Target, an archaeal dihydroneopterin aldolase: MDIEDRYFKNISSRERVIFEGAITMGALFHQFVGTPVNSENAETLEKSIKEAMELQPCIEEVEVKIDRKMLEEAKSKFNYVSLNGDMLDIRVVSKYADKKAVLRMEYIEELKYPLMYVEDINE

Starting binder, a nanobody: EVQLVESGGGVVQPGGSLRLSCAASGFTFSSSNMSWVRQAPGKGPEWVSSILAVAGIILYADSVKGRFTISRDNSKNTLYLQMNSLRPEDTALYYCARDIGIGEVLEDVLGGLHSSQGTLVTVSS

Here is the predicted structure of the unmutated complex.
């Protein structure tokens, strides 16, 4: 039994790369938000997230940046703060067959909001 | 219902070792991020360590790196903290927590609202 034929034949490769990128980005957000972070462990955490998420199906590349300025400004009576979406700059590249999609999550100052969106789709 | 029961605390001398356990029930343990936090007498609570469900990513507070090891056994729904080279400043009530955000966990412990009772570790000569 071919899993692709049974479960994915009703969507195109273009739709598939968007789907796989989006679920990876959603998983990253939900799995890592709330994690203790400070300026000293941020680089290690970025690396760990990248490596873990790049193992997902159809994922070619994940880039994660945690905003160091927001970490410094999020002073806390505890030595660590909770990682939140405002601090995250994420780029996910998904690939399937001859299609690639670039998905982004970034804090948009004008919106005061971490926006998730499809930045580009290449054929 | 979500239940977390800590055990394994006790009295040890400096340099000694203890292994804490946290028995979990009422939720899907294997897909949950888990943490240890502690509160020393008369002090604010402190995050100690976390183990994430994804890829088993492990994080430690600087004060315990190299001395403590967090682990989990998903088949037994149990979280562990192996504590070696214990120091008097490790004396605290230790709580395990399901991942609801470390800031929220610490505030609940500070306010006496955390749902588990913890396990007491005393390190004294």
């Amino acid at each position: 039994m071919d899993i692709e034929d049974r479960y994915f034949k009703n969507i195109s490769s273009r739709e598939r790369v968007i789907f796989e990128g989006a679920i990876t980005m959603g998983a990253l957000f939900h799995q890592f938000v709330g994690t203790p972070v400070n300026s000293e462990n941020a680089e290690t955490l970025e690396k760990s997230i990248k490596e873990a998420m790049e193992l997902q199906p159809c994922i070619e590349e994940v880039e994660v940046k945690i905003d160091r300025k927001m970490l410094e400004e999020a002073k806390s009576k505890f030595n660590y703060v909770s990682l939140n979406g405002d601090m995250l700059d994420i780029r996910v590249v998904s690939k399937y067959a001859d299609k690639k999609a670039v998905l982004r999550m970034e804090y948009i100052e004008e919106l005061k909001y971490p926006l998730m969106y499809v930045e580009d789709i290449n054929e | 219902e979500v239940q977390l029961v800590e055990s394994g605390g006790g009295v040890v001398q400096p340099g000694g070792s203890l292994r804490l356990s946290c028995a979990a029930s009422g939720f899907t343990f294997s897909s949950s991020n888990m943490s240890w936090v502690r509160q020393a007498p008369g002090k604010g609570p402190e995050w100690v360590s976390s183990i994430l469900a994804v890829a088993g990513i492990i994080l430690y507070a600087d004060s315990v790196k190299g001395r403590f090891t967090i682990s989990r056994d998903n088949s037994k729904n149990t979280l562990y903290l192996q504590m070696n080279s214990l120091r008097p400043e490790d004396t605290a009530l230790y709580y395990c927590a399901r991942d609801i955000g470390i800031g929220e966990v610490l505030e609940d412990v500070l306010g006496g609202l955390h749902s588990s009772q913890g396990t007491l570790v005393t390190v004294s000569s």

The site combines the target's helical residues Gln31, Phe32 and Ser48, strand residues Pro36 and Ser82, and a loop bearing Lys77, Phe78 and Tyr80. Numbering is sequential along each chain and follows no antibody scheme. All structures and binding effects here are computed and would need confirming by experiment. Each variant is made from the parent, the best design so far.

What happens with the binder swaps Leu52→Tyr, Ala55→Val and Gly101→Arg? Leu52 rests against target Phe32, while Ala55 grazes target Ala52 and Gly101 grazes target Gly34 and Ser82.

Result: The variant is a far poorer predicted binder, with no reliable placement on the target. Three larger side chains may crowd the interface, but their effects cannot be separated.

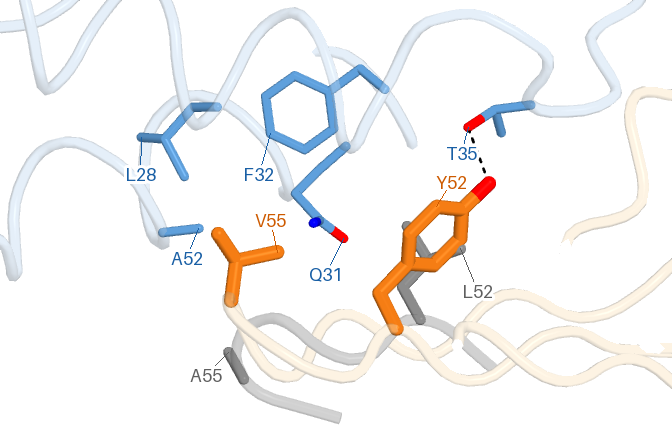
Leu52→Tyr and Ala55→Val near target Phe32 and Ala52, with old side chains gray, new ones orange and target residues blue. In every panel, a dashed line is a polar contact in that particular model; some don't hold up in repeat predictions, and the text doesn't count them.

How do Ser50→Lys, Val54→Leu and Asp99→Glu fare? Ser50 brushes target Pro36, Val54 lies against target Gln31, and Asp99 has no steady partner.

Result: They are predicted to diminish binding greatly. No dependable pose emerges, perhaps because a long, charged lysine fits badly beside the target's proline.

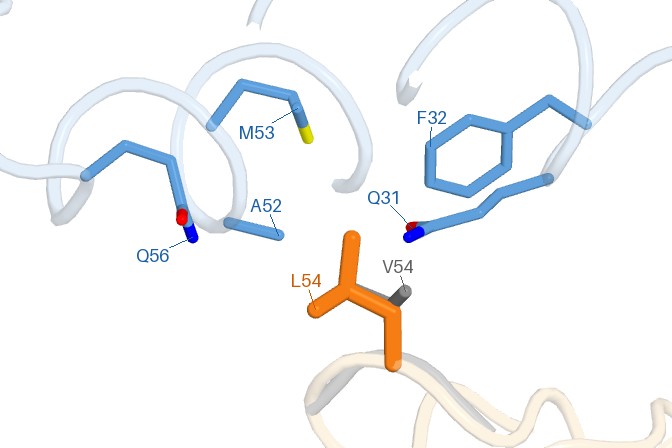
Val54→Leu, overlaid on the parent's pose, near target Gln31 and Phe32.

What about Leu52→Ser, Ala55→Val, Leu106→Tyr and Glu107→Asp? The first two positions face target Phe32 and Ala52. Leu106 and Glu107 both contact target Phe78, and Glu107 forms a salt bridge with target Lys77.

Result: The set is predicted to be deleterious, and the pose is uncertain. Serine may leave target Phe32 less covered, and the shorter aspartate may struggle to reach the lysine.

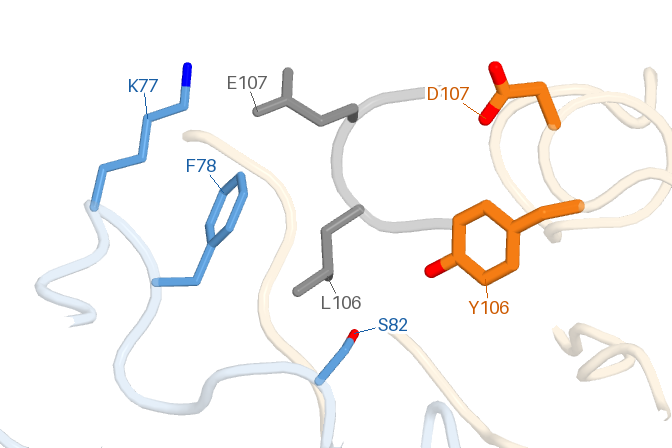
Leu106→Tyr and Glu107→Asp, overlaid on the parent's pose, near target Lys77 and Phe78.

What follows from Ala53→Val, Ile58→Lys and Gly101→Asp? Of the old residues, only Gly101 touches the target, lightly, at Gly34 and Ser82.

Result: The swaps are predicted to be roughly neutral, so the parent stays. Val53 grazes target Gln31 and Asp101 hydrogen-bonds to target Ser82. That bond may only repay the cost of stripping water from the carboxylate.

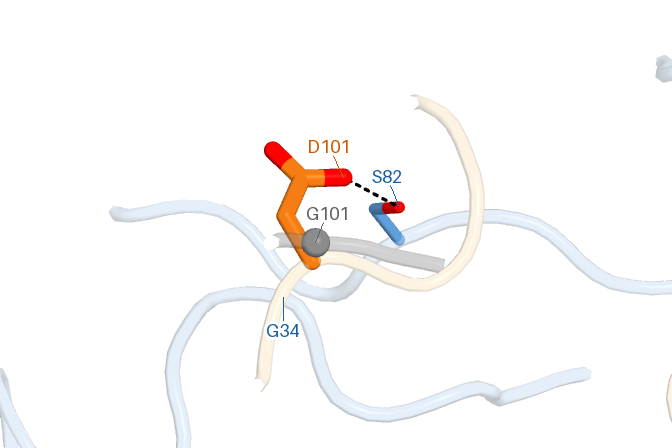
Gly101→Asp beside target Gly34 and Ser82.

What do Val54→Gln, Ile57→His, Gly103→Gln and Leu110→Trp do? Val54 meets target Gln31, Ile57 meets target Phe32 and Ser48, and Leu110 meets target Phe78. Gly103's backbone hydrogen-bonds to target Ser82.

Result: This is a poorer predicted binder, lacking a clear pose. More polar residues at binder positions 54 and 57 may suit the helical patch less well, though the bulk added elsewhere could also matter.

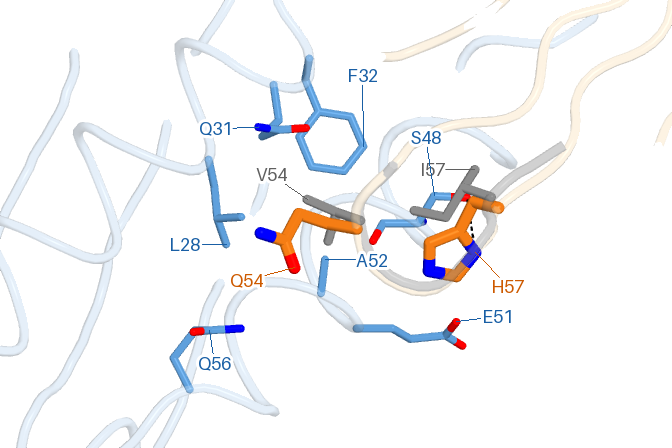
Ile57→His and Val54→Gln near target Gln31, Phe32 and Ser48.

How does the binder respond to Ile100→Phe, Gly101→Asp and Asp108→Gln? Ile100 and Asp108 lack steady contacts, and Gly101 skims target Gly34 and Ser82.

Result: Predicted binding is essentially unchanged, and the swaps are not kept. Asp101 again bonds to target Ser82, while Phe100 only brushes target Gly34, probably burying too little surface to matter.

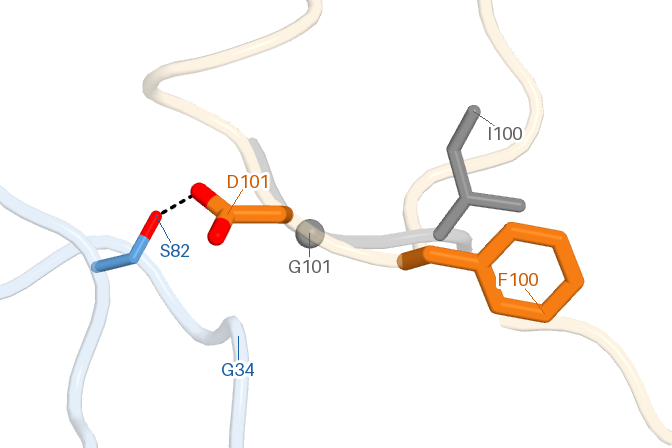
Gly101→Asp and Ile100→Phe beside target Gly34 and Ser82.

What if Ser50→Thr, Val54→Thr, Ala55→Ser and Ile57→Ala are combined? Ser50 and Ala55 lightly touch target Pro36 and Ala52, respectively. Val54 leans on target Gln31, and Ile57 on target Phe32 and Ser48.

Result: The modelled interface deteriorates, leaving no trustworthy pose. A plausible cause is the loss of nonpolar surface facing the target's helices.

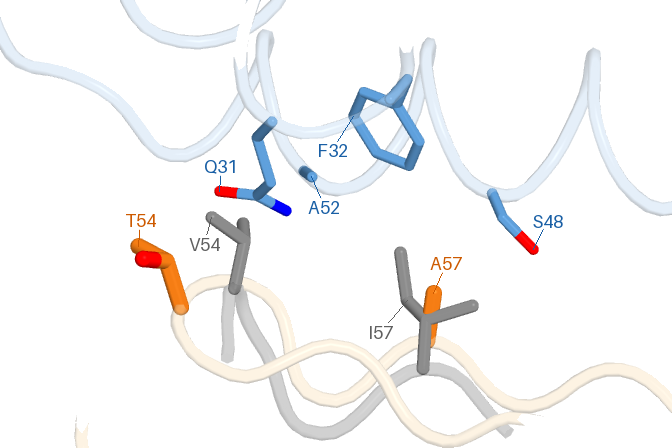
Val54→Thr and Ile57→Ala near target Gln31, Phe32 and Ser48.

What comes of Ile100→Glu, Gly101→Asp and Gly103→Asn? Ile100 has no steady partner, Gly101 grazes target Gly34 and Ser82, and Gly103 bonds to that serine through its backbone.

Result: The trio is predicted to boost binding greatly, and this variant becomes the parent. Asn103 hydrogen-bonds to target Tyr80 and Ser82, while Glu100 and Asp101 make no steady contact. The pose shifts: binder Trp47 gains a backbone hydrogen bond with target Asn79, Leu52 reaches target Thr35, and binder Asp99 takes over from Ile102 against target Pro36. Asparagine's amide, able to donate and accept hydrogen bonds, may anchor this arrangement, although no variant isolates that swap.

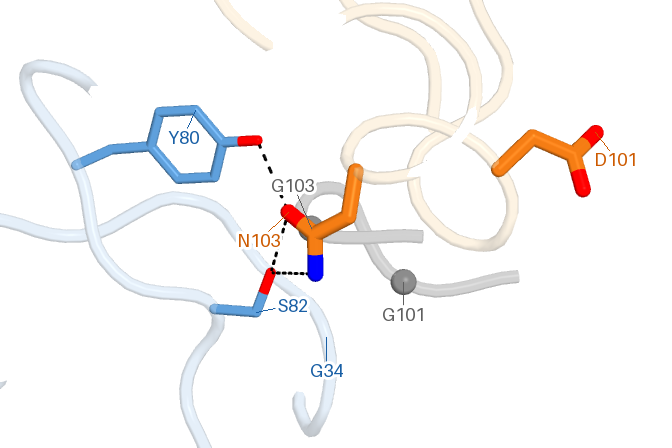
Gly103→Asn and Gly101→Asp with target Gly34, Tyr80 and Ser82.

Where do Ile58→Thr, Leu106→Val, Asp108→Glu and Leu110→Asp lead? In the parent, Leu106 sits against target Phe78 and Tyr80, Leu110 just reaches target Lys77, and the other two lack steady contacts.

Result: The variant is a better predicted binder, and all four swaps carry forward. Val106 keeps both aromatic contacts, and Thr58 and Glu108 remain without partners. Asp110 lies against target Phe78 and replaces binder Glu107 in the salt bridge to target Lys77. Position 110 may be the better place from which to pair with that charge.

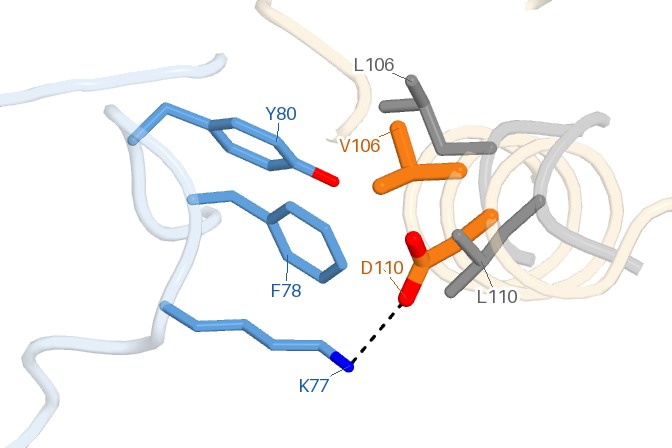
Leu106→Val and Leu110→Asp with target Lys77, Phe78 and Tyr80.

What is the effect of Ser50→Val, Ile57→Lys and Ile102→Leu? Ser50 skims target Pro36, Ile57 contacts target Phe32 and Ser48, and Ile102 now rests on target Tyr80.

Result: The combination is predicted to be strongly deleterious, and the binder cannot be placed reliably. A charge against target Phe32 is one suspect, and altered shape at the other two positions is another.

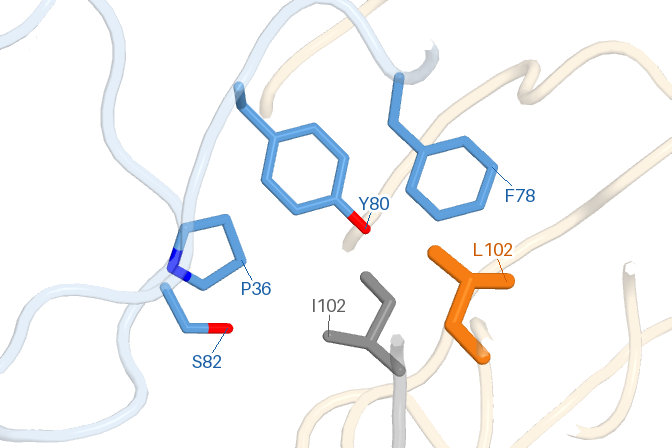
Ile102→Leu near target Pro36, Phe78 and Tyr80.

How about Ser35→Ala, Ser50→Gly, Ala55→Asp and Asn103→Asp? Both binder serines graze target Pro36, Ala55 grazes target Ala52, and Asn103 bonds to target Tyr80 and Ser82.

Result: The modelled interface deteriorates sharply, with no convincing pose. Aspartate resembles asparagine in shape but adds charge and loses the side-chain hydrogen-bond donor, which could matter at position 103. The other swaps may share the blame.

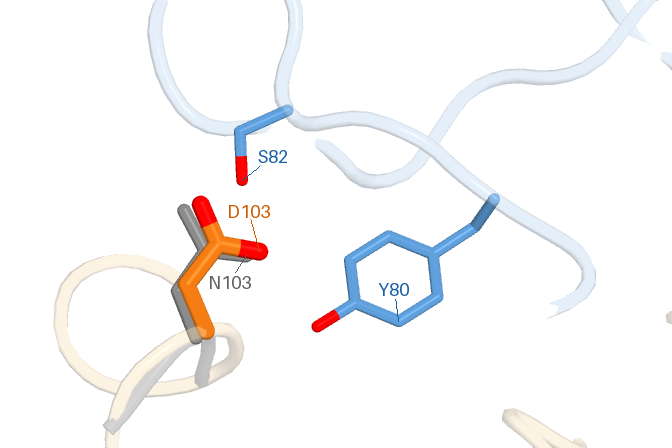
Asn103→Asp, overlaid on the parent's pose, beside target Tyr80 and Ser82.

What happens with Ile57→Leu, Val106→Leu and Asp110→Leu? Ile57 touches target Phe32 and Ser48, Val106 touches target Phe78 and Tyr80, and Asp110 engages target Lys77 and Phe78.

Result: These swaps are predicted to diminish binding. Leu57 and Leu106 keep the same partners, but Leu110 merely brushes target Lys77. Binder Glu107 recovers its salt bridge and Asn103 settles against target Tyr80, apparently without making up the difference. This supports a preference for aspartate at 110, though it does not isolate it.

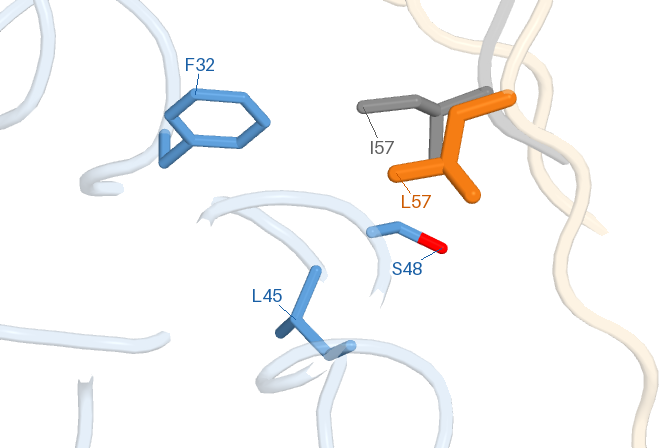
Ile57→Leu with target Phe32, Leu45 and Ser48.

How do Leu52→Phe, Ile57→Val, Val106→Pro and Asp110→Ile compare with the parent? Leu52 contacts target Phe32 and Thr35, and Ile57 target Phe32 and Ser48. Between them, Val106 and Asp110 hold target Lys77, Phe78 and Tyr80.

Result: They make a much poorer predicted binder. Phe52 adds target Leu45, but Val57 only grazes target Ser48, Pro106 and Ile110 lose steady contact, and Asn103 loses its bond to target Tyr80. New contacts from binder Trp47, Asp62 and Asp99 to target Asn41, Glu40 and Thr35, respectively, seem unable to offset the looser hold on the loop.

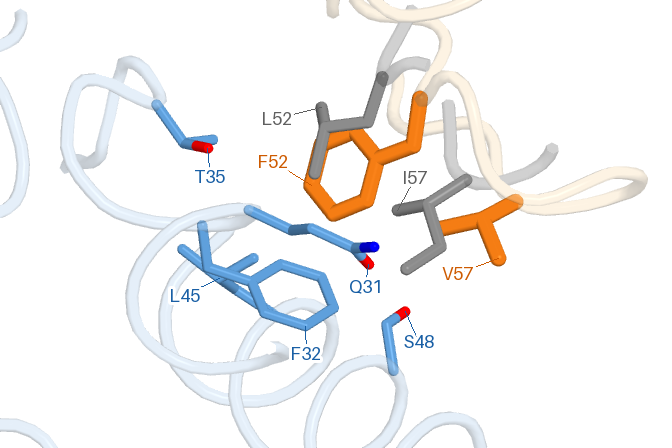
Leu52→Phe and Ile57→Val with target Phe32, Thr35, Leu45 and Ser48.

What do Leu52→Ser, Asp99→Trp and Val106→Trp bring? Leu52 lies on target Phe32 and Thr35, Asp99 on target Pro36, and Val106 on target Phe78 and Tyr80.

Result: The modelled interface deteriorates greatly. Ser52 has no steady contact, whereas Trp99 covers target Thr35 and Pro36 and Trp106 keeps both aromatic partners. Losing the leucine's hydrophobic contact is a likely cause, though the bulky tryptophans may also fit awkwardly.

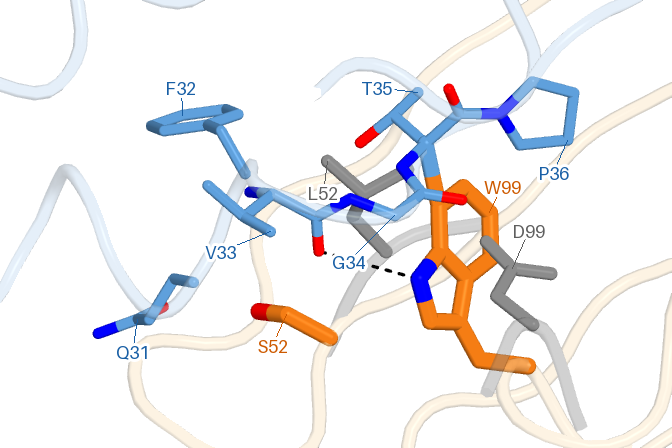
Asp99→Trp and Leu52→Ser with target Phe32, Thr35 and Pro36.

What follows from Asn33→Tyr, Ser50→Ala and Glu107→Val? Asn33 hydrogen-bonds to the backbone of target Gln31, Ser50 brushes target Pro36, and Glu107 rests against target Phe78.

Result: The swaps are predicted to be highly deleterious, and no reliable pose remains to show why. Tyrosine may be too large to reproduce the asparagine's hydrogen bond.

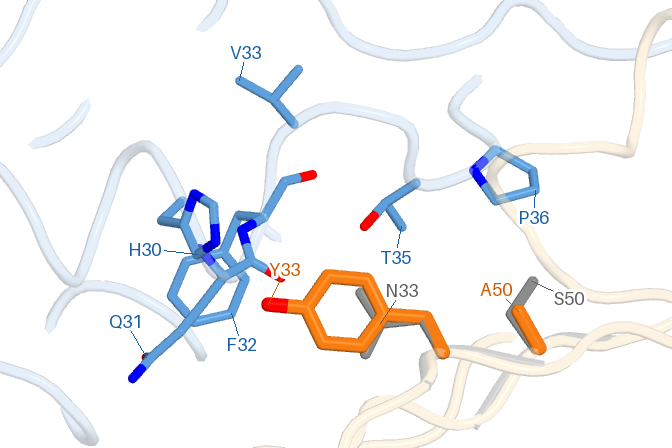
Asn33→Tyr and Ser50→Ala, overlaid on the parent's pose, near target Gln31 and Pro36.

The best design overall carries Ile58→Thr, Ile100→Glu, Gly101→Asp, Gly103→Asn, Leu106→Val, Asp108→Glu and Leu110→Asp. It is a far better predicted binder than the start, with a confidently modelled interface.

Final sequence: EVQLVESGGGVVQPGGSLRLSCAASGFTFSSSNMSWVRQAPGKGPEWVSSILAVAGITLYADSVKGRFTISRDNSKNTLYLQMNSLRPEDTALYYCARDEDINEVVEEVDGGLHSSQGTLVTVSS

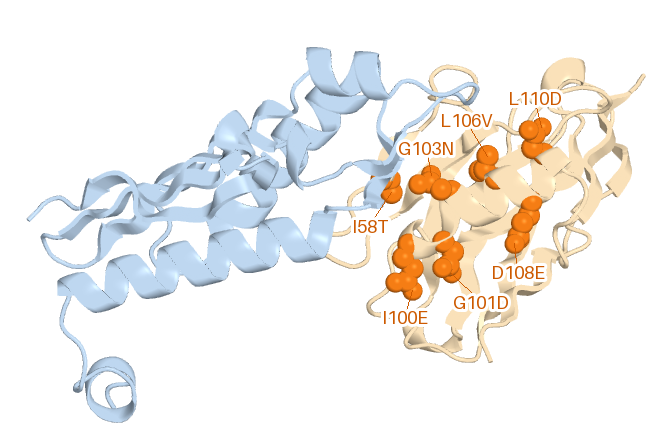
The final complex, with the target pale blue, the binder pale orange and side chains that differ from the start as orange spheres.

What does this target want from a binder? Because swaps came in groups, each preference is an inference. At the target's loop, the predictions favor a neutral amide at binder position 103 for target Tyr80 and Ser82, and an acid at 110 for target Lys77. Around these, binder Pro45, Trp47, Ile102, Val106 and Glu107 cover the rings of target Phe78 and Tyr80.

Near target Gln31 and Phe32, they favor the binder's aliphatic Leu52, Val54 and Ile57, plus the hydrogen bond from Asn33. Beside target Pro36, binder Ser50 and Asp99 are best retained. The predictions argue against shrinking the aliphatic cluster or making it polar, charging position 103, or giving up contacts with the target's loop for new ones elsewhere.